The target was bacterial small ribosomal subunit protein bS20.

Target sequence: MANIKSQKKRIRQDEKKNLRNKDKKTALRTSIKAILNSESDVEKEQKDTVIKNLDRAYSNGIITKNYRDRNKSRISKL

Starting antibody Fv, with heavy (HC) and light (LC) chains each numbered sequentially: VH: QITLKESGPTLVKPTQTLTLTCTVSGFSLTRRAVHWIRQPPGKALEWLGVIDYDGDKDYNAAFMSRLTITKDNSKNQVVLTMNNMDPVDTATYYCARSYRLRNQLNYWGQGTLVTVSS VL: DIQMTQSPSSLSASVGDRVTITCKASQDFDDEVAWYQQKPGKAPKLLIYDADFSHTGVPDRFSGSGYGTDFTFTISSLQPEDIATYFCQQGYSLPPTFGQGTKLEIK

Computed backbone of the complex, before any changes:
Amino acid sequence: MANIKSQKKRIRQDEKKNLRNKDKKTALRTSIKAILNSESDVEKEQKDTVIKNLDRAYSNGIITKNYRDRNKSRISKL
Amino acid sequence: QITLKESGPTLVKPTQTLTLTCTVSGFSLTRRAVHWIRQPPGKALEWLGVIDYDGDKDYNAAFMSRLTITKDNSKNQVVLTMNNMDPVDTATYYCARSYRLRNQLNYWGQGTLVTVSS
Amino acid sequence: DIQMTQSPSSLSASVGDRVTITCKASQDFDDEVAWYQQKPGKAPKLLIYDADFSHTGVPDRFSGSGYGTDFTFTISSLQPEDIATYFCQQGYSLPPTFGQGTKLEIK
């Protein structure tokens, strides 16, 4: 008999991971748009924080390499 | 308050050159791109071209042979020049500002109707 | 060029109805779609940018969603002042391209 308890735990962990990743992606998108839409100069600390979060999201599999690289390029031009 | 306003002739004869000026306020042309878009009566919007913060330009391929966009950053003016006008070029012409480093148009001028007829 | 195919081309609905308009892109891109409202004789007015973000001052009944090729614009409860033509636009690449528009009427 397969270990039903271990399979159920893995299924719940996958579902929880997917929900947290969607929330993290939404938060990341919001922070990127806030910087890009600002009418004022963007402080270096703000840019560095979003760039760091882009790299973390990519490392965690939340966003693609192309999404990370495109948005890093945009923010560096600010 | 961000504004854009188109000015220039409203009637042009076939073969003549159209020159329109977009005067902007509330932002700097050294920080934002300005686009030109037109809308023939009852038809969809047509993108004509853009001039970016650094003066780089791009034009719709359908119009590029007769289209020039220039700007004067100190005068807050963007100028559209379109050669060899034809009655099919009758449209409302808009200038609009995009978001930084994207091409979605967040502020539009009121538009100016240009009629091309004999 | 990325083509934006908008549907329906016209729509008639009652005050209070939920209205949905769609745009389909000819190629996959991220989320850089704008939705505009245009009233007769007026310039287009930005409502939604980056697929699901509201422009400043836009009422909450207007919303958007989508990613890749399929994008949706929704009015949650139609108001009389929402009579207009609505356009989608991709802002991902040059040339930016527009849907053909959806004319919205109150029946």
């Amino acid at each position: 008999m397969a270990n039903i308890k271990s399979q159920k735990k893995r299924i719940r962990q996958d579902e929880k991971k997917n929900l947290r990743n969607k929330d993290k992606k939404t938060a990341l998108r919001t922070s990127i748009k806030a910087i890009l839409n600002s009418e004022s100069d963007v402080e270096k600390e703000q840019k560095d924080t979003v760039i760091k979060n882009l790299d973390r999201a990519y490392s965690n599999g939340i966003i693609t390499k192309n999404y990370r690289d495109r948005n890093k390029s945009r923010i560096s031009k600010l | 308050q961000i504004t854009l306003k188109e000015s220039g002739p409203t009637l042009v004869k076939p073969t003549q050159t159209l020159t329109l000026t977009c005067t902007v306020s509330g932002f700097s042309l050294t920080r934002r791109a300005v686009h030109w878009i037109r809308q023939p009566p009852g038809k969809a919007l047509e993108w004509l071209g853009v001039i970016d913060y650094d003066g780089d330009k791009d034009y719709n391929a359908a119009f590029m042979s007769r289209l020039t966009i220039t700007k004067d950053n100190s005068k807050n003016q963007v100028v559209l020049t379109m050669n060899n006008m034809d009655p099919v070029d009758t449209a409302t012409y808009y200038c609009a500002r995009s978001y930084r480093l994207r091409n979605q148009l967040n502020y539009w001028g009121q538009g100016t109707l240009v009629t091309v007829s004999s | 060029d990325i083509q934006m195919t908008q549907s329906p081309s016209s729509l008639s609905a009652s005050v209070g109805d939920r209205v949905t308009i769609t745009c389909k892109a000819s190629q996959d891109f991220d989320d850089e779609v704008a939705w505009y409202q245009q009233k007769p004789g007026k310039a287009p007015k930005l409502l939604i940018y980056d697929a699901d973000f509201s422009h400043t001052g836009v009422p909450d009944r207007f919303s958007g969603s989508g990613y890749g090729t399929d994008f949706t614009f929704t009015i949650s409860s139609l108001q009389p002042e929402d009579i207009a033509t609505y356009f989608c636009q991709q802002g991902y690449s040059l040339p930016p391209t527009f849907g053909q528009g959806t004319k919205l009427e109150i029946k």

All structures and binding changes were computed rather than measured, reflecting how a model judged each variant's interface.

The first round tested HC R102L. The arginine had hydrogen-bonded to target N37 and rested against L36 and R74, despite the nearby positive charges of K33 and R74. Predicted affinity was far lower, and the starting design remained the template. The variant could not be placed reliably, so the cause was uncertain, but arginine's reach and hydrogen bonding may have outweighed any repulsion.

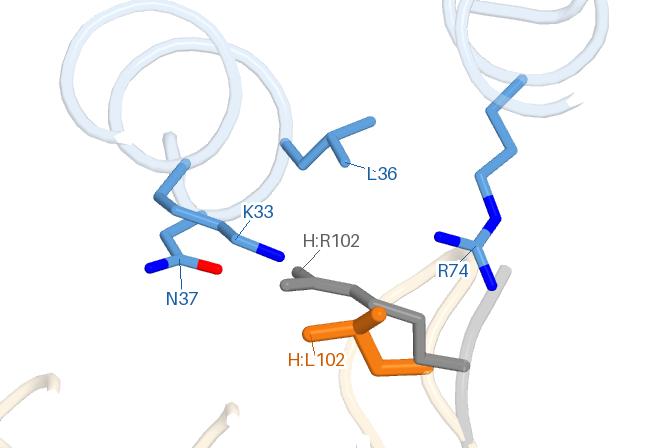
HC R102L with target K33, L36, N37 and R74, showing the old side chain in gray, the new one in orange and target residues in blue. Each close-up shows one of several predicted models, with close polar atoms joined by dashes; some don't hold up in repeat predictions, and the text doesn't count them.

Round 2 tested HC L101D, at a leucine that touched target R74 and K77 and hydrogen-bonded to R74 through its backbone. Predicted affinity was essentially unchanged, and the template was kept. The aspartate formed a salt bridge with K77, a gain perhaps offset by losses such as the bond from HC R102 to target N37.

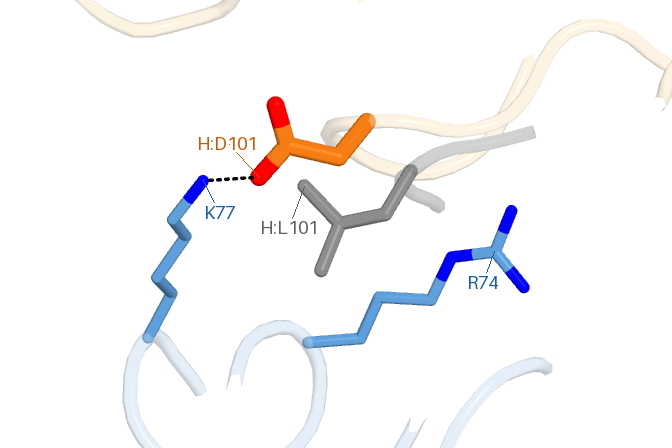
HC L101D with target R74 and K77.

In round 3, LC D30Y replaced an aspartate that lay against target Y67 and R70 and formed a salt bridge with the latter. The substitution was computed to be roughly neutral and was not retained. Tyrosine kept the Y67 contact and hydrogen-bonded to target T64, possibly compensating for the lost bridge.

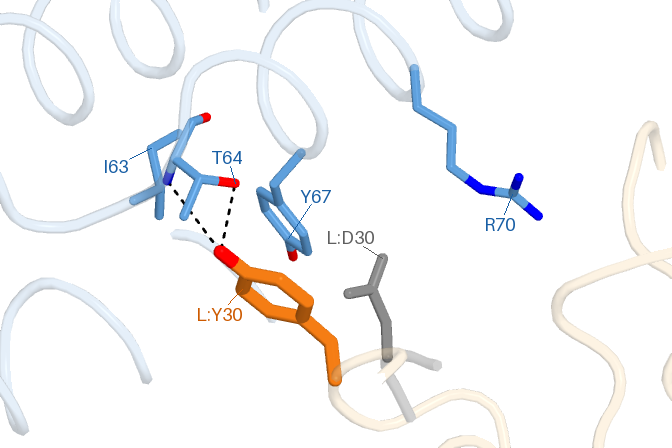
LC D30Y with target I63, T64, Y67 and R70.

Round 4 tried LC D30T at the same aspartate beside target Y67 and R70. Predicted affinity again held level, leaving the template unchanged. Threonine touched Y67 without bridging to R70, and new hydrogen bonds from LC Y92 to target N66 and R70 may have made up the difference.

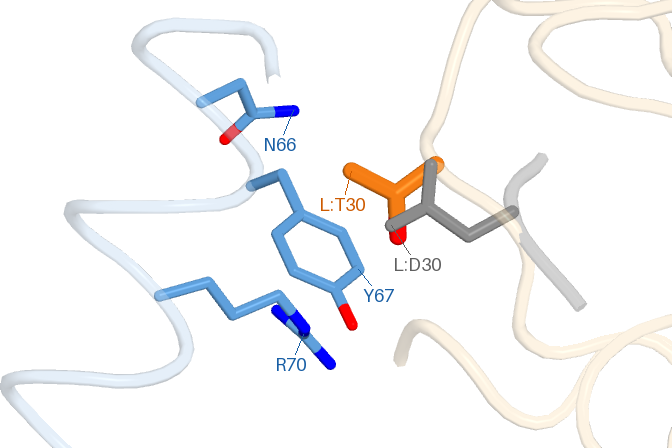
LC D30T with target N66, Y67 and R70.

Round 5 lengthened this partner of target Y67 and R70 with LC D30E. Predicted affinity was higher, and the variant became the template. Glutamate retained the Y67 contact and the R70 salt bridge, while several HC hydrogen bonds rearranged. Its extra methylene may have let the charges pair while the rest of the interface settled more comfortably.

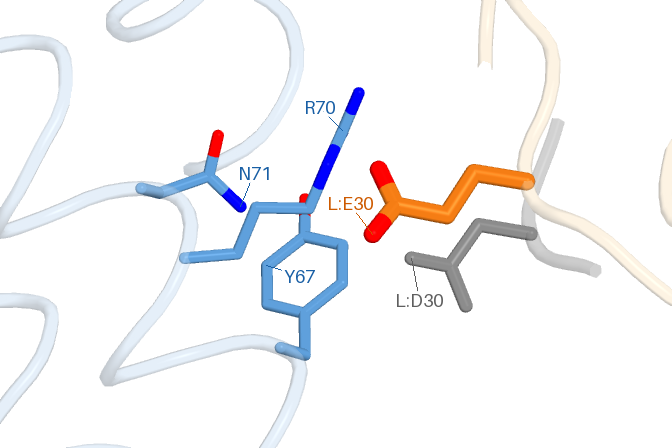
LC D30E with target Y67, R70 and N71.

Round 6 combined HC R32L, HC R100K and LC D31L. In the template, HC R32 formed a salt bridge with target E39, HC R100 touched L78, and LC D31 paired with R29 and K33. The set was computed to be strongly unfavorable and was dropped. Both HC positions still touched their partners, and LC L31 lay against target R29 and Y67, but neither leucine could form salt bridges. That loss plausibly contributed, although no substitution was isolated.

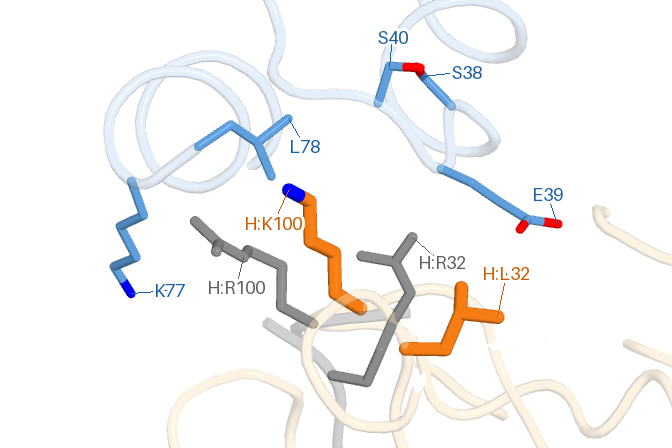
HC R100K and HC R32L with target S38, E39, S40, K77 and L78.

In round 7, LC Y92W replaced a tyrosine that leaned on target R70 and bonded to it through its own backbone. Predicted affinity was lower, so tyrosine stayed. Tryptophan still touched R70 but lacked the hydrogen bond, suggesting that the larger ring disturbed the local backbone geometry.

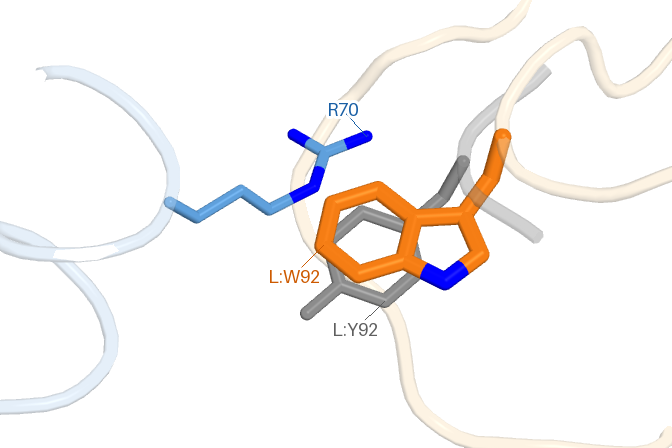
LC Y92W with target R70.

Round 8 combined HC R31K, HC R32F and LC D31Q. The old residues formed salt bridges with target D41, with E39, and with R29 and K33, respectively. The combination was computed to be favorable and became the template. In a shifted pose, HC K31 kept the D41 bridge, HC F32 lay against E39, and LC Q31 hydrogen-bonded to target K25. HC Y53 also gained a bond to the backbone of target K77. The new arrangement may have repaid the lost charge pairs, but no single substitution could be credited.

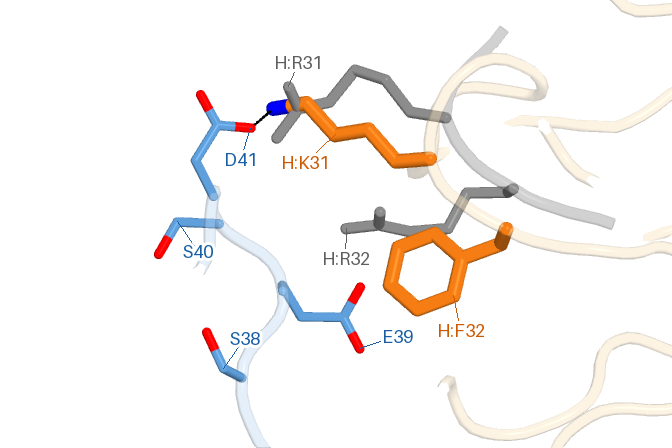
HC R31K and HC R32F with target S38, E39, S40 and D41.

Round 9 reversed a charge with LC D50K, at an aspartate whose backbone hydrogen-bonded to target R29. Predicted affinity was much lower, and the template stood. No dependable pose emerged, but lysine was probably ill suited to a surface carrying target R29 and K33.

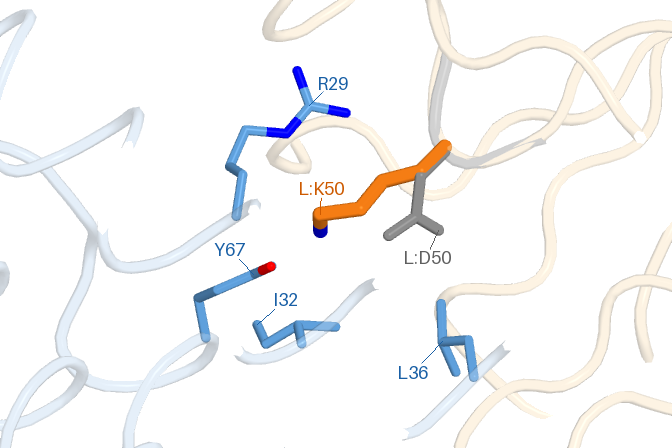
LC D50K with target R29, I32, L36 and Y67.

Round 10 introduced HC N103Y, LC G91E and LC Y92T. The first two positions only grazed target R74, whereas LC Y92 touched R70 and bonded through its backbone to R70 and R74. Computed to be highly unfavorable, the set was discarded. HC Y103 and LC E91 made no consistent target contact, and LC T92 touched R70 without either hydrogen bond. Those missing bonds may have mattered, as may the lost salt bridge from HC R97 to target E39.

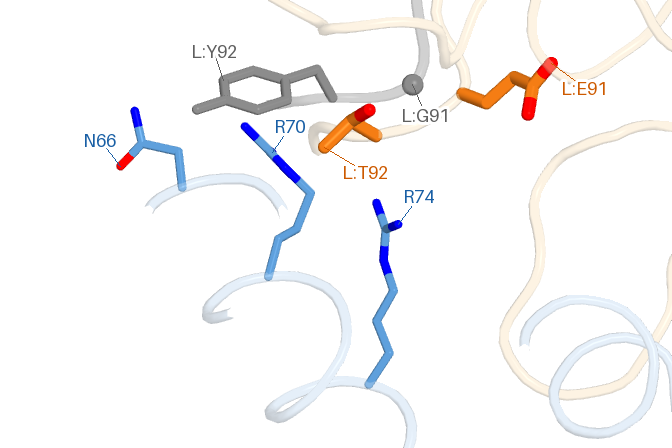
LC Y92T and LC G91E with target N66, R70 and R74.

Round 11 tested HC Y99W, HC L101F and LC S93G. HC Y99 had touched target L36, HC L101 had nestled among I35, L36, R74, I75 and L78, and LC S93 had brushed R70. The variant had far lower predicted affinity and was not kept. HC W99 hydrogen-bonded to target N37, while HC F101 contacted R74, K77 and L78. The bulkier rings may have fitted less well, though the three effects could not be separated.

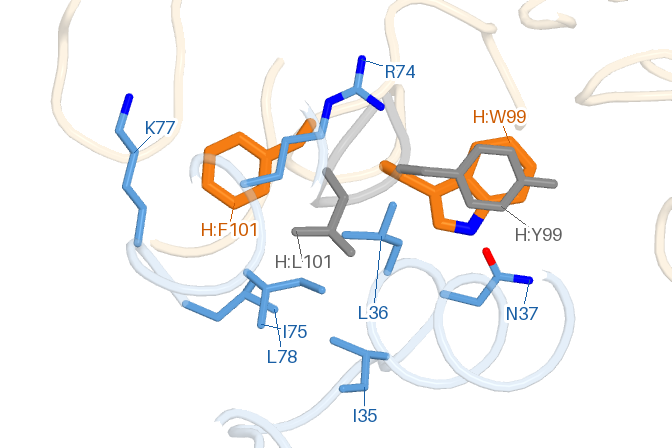
HC L101F and HC Y99W with target I35, L36, N37, R74, I75, K77 and L78.

Round 12 combined HC N103D, LC D50Y and LC S93T. HC N103 and LC S93 had marginal contact with target R74 and R70, respectively, and the LC D50 backbone bonded to R29. These substitutions were computed to be very unfavorable together, and none was retained. The model gave no trustworthy pose to explain this. As in round 9, removing the LC D50 acid was a possible cause.

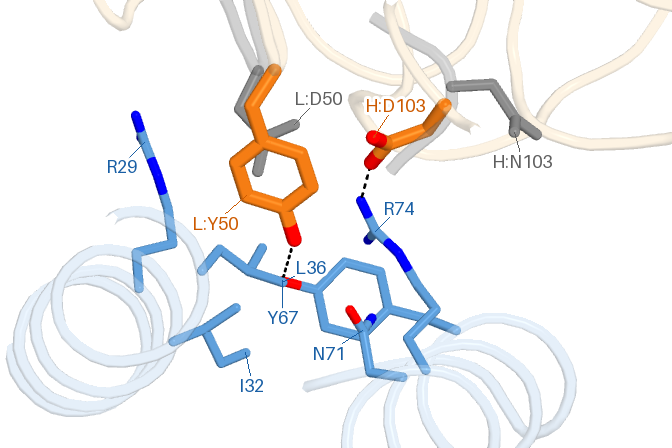
LC D50Y and HC N103D with target R29, I32, L36, Y67, N71 and R74.

In round 13, LC Y49F removed the hydroxyl from a framework tyrosine that touched target L36 and hydrogen-bonded to N37. Predicted affinity was lower, and the template was unchanged. The pose moved, leaving phenylalanine against target K33 and breaking the bridge from HC R97 to target E39. The hydroxyl had probably helped to orient the binder.

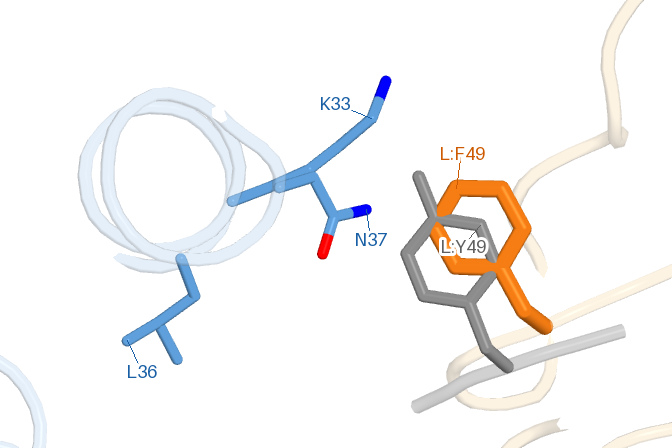
LC Y49F with target K33, L36 and N37.

Round 14 applied LC Q31D, restoring the starting residue where glutamine had hydrogen-bonded to target K25. This substitution was computed to be favorable and was carried into the template. The pose shifted, the aspartate regained salt bridges with target R29 and K33, and HC Y99 engaged target N37, S38 and E39. An acid appeared to suit this basic patch better than an amide, implying that the gain in round 8 came from one or both HC substitutions.

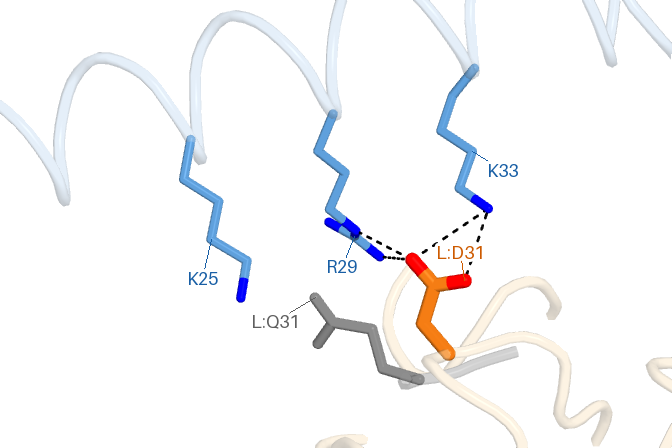
LC Q31D with target K25, R29 and K33.

Round 15 combined HC R100S, HC L101Y and LC D31W. HC R100 had bridged to target D41 and touched L78, HC L101 had contacted R74, K77 and L78, and LC D31 had paired with R29 and K33. Predicted affinity was sharply lower, so the set was rejected. In an altered pose, HC S100 had no stable partner, HC Y101 touched only target K77, and LC W31 lay against K25, R29 and Y67. The new aromatic contacts apparently could not replace the salt bridges lost on both chains.

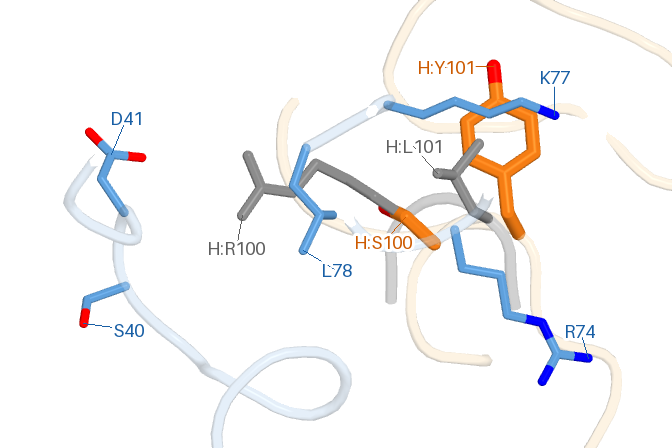
HC L101Y and HC R100S with target S40, D41, R74, K77 and L78.

Round 16 tested HC Y99L, where tyrosine lay along target N37, S38 and E39 and hydrogen-bonded to E39. The substitution was computed to be unfavorable and was not adopted. Leucine scarcely reached N37, probably because it lacked the broad ring and hydroxyl needed to cover this loop.

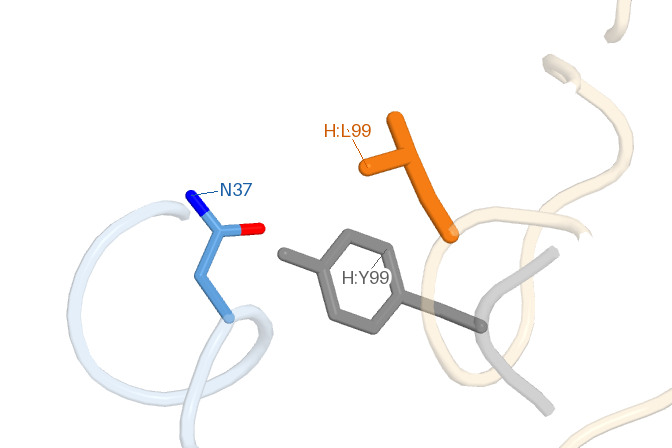
HC Y99L with target N37.

The best design overall was the template from round 14. It differed from the start by HC R31K, HC R32F and LC D30E, and its predicted affinity was far higher, with a confidently modelled interface.

Final sequence: VH: QITLKESGPTLVKPTQTLTLTCTVSGFSLTKFAVHWIRQPPGKALEWLGVIDYDGDKDYNAAFMSRLTITKDNSKNQVVLTMNNMDPVDTATYYCARSYRLRNQLNYWGQGTLVTVSS VL: DIQMTQSPSSLSASVGDRVTITCKASQDFEDEVAWYQQKPGKAPKLLIYDADFSHTGVPDRFSGSGYGTDFTFTISSLQPEDIATYFCQQGYSLPPTFGQGTKLEIK

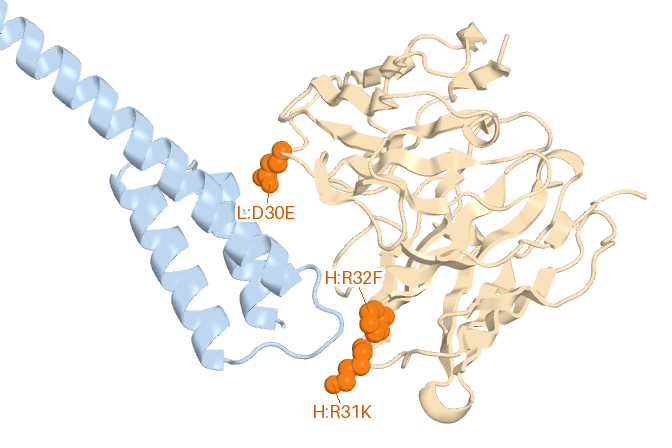
The final complex, with the target in pale blue, the binder in pale orange and side chains that differ from the start as orange spheres.

Overall, the predictions favored an acidic LC surface facing the target's basic helices. LC D31, D50 and D52 paired with the patch formed by target R29 and K33, while LC E30 and E32 met the patch formed by R70 and R74. Glutamate was the best residue tried at LC 30, and aspartate was preferred to glutamine at LC 31. Tyrosine was favored at LC 49 near target N37, at LC 92 beside R70, and at HC 99 along the loop from N37 to E39.

On the HC side, the favored design set K31, R97 and R100 against target D41 and E39, with HC F32 also resting on E39. It kept HC R102 within bonding reach of target N37 and HC L101 against R74, K77 and L78, although aspartate was tolerated at HC 101. The predictions argued against a positive charge at LC 50, leucine at HC 99 or 102, tryptophan at LC 92, and loss of the LC Y49 hydroxyl. Combinations that put a hydrophobic residue at LC 31 were also strongly disfavored.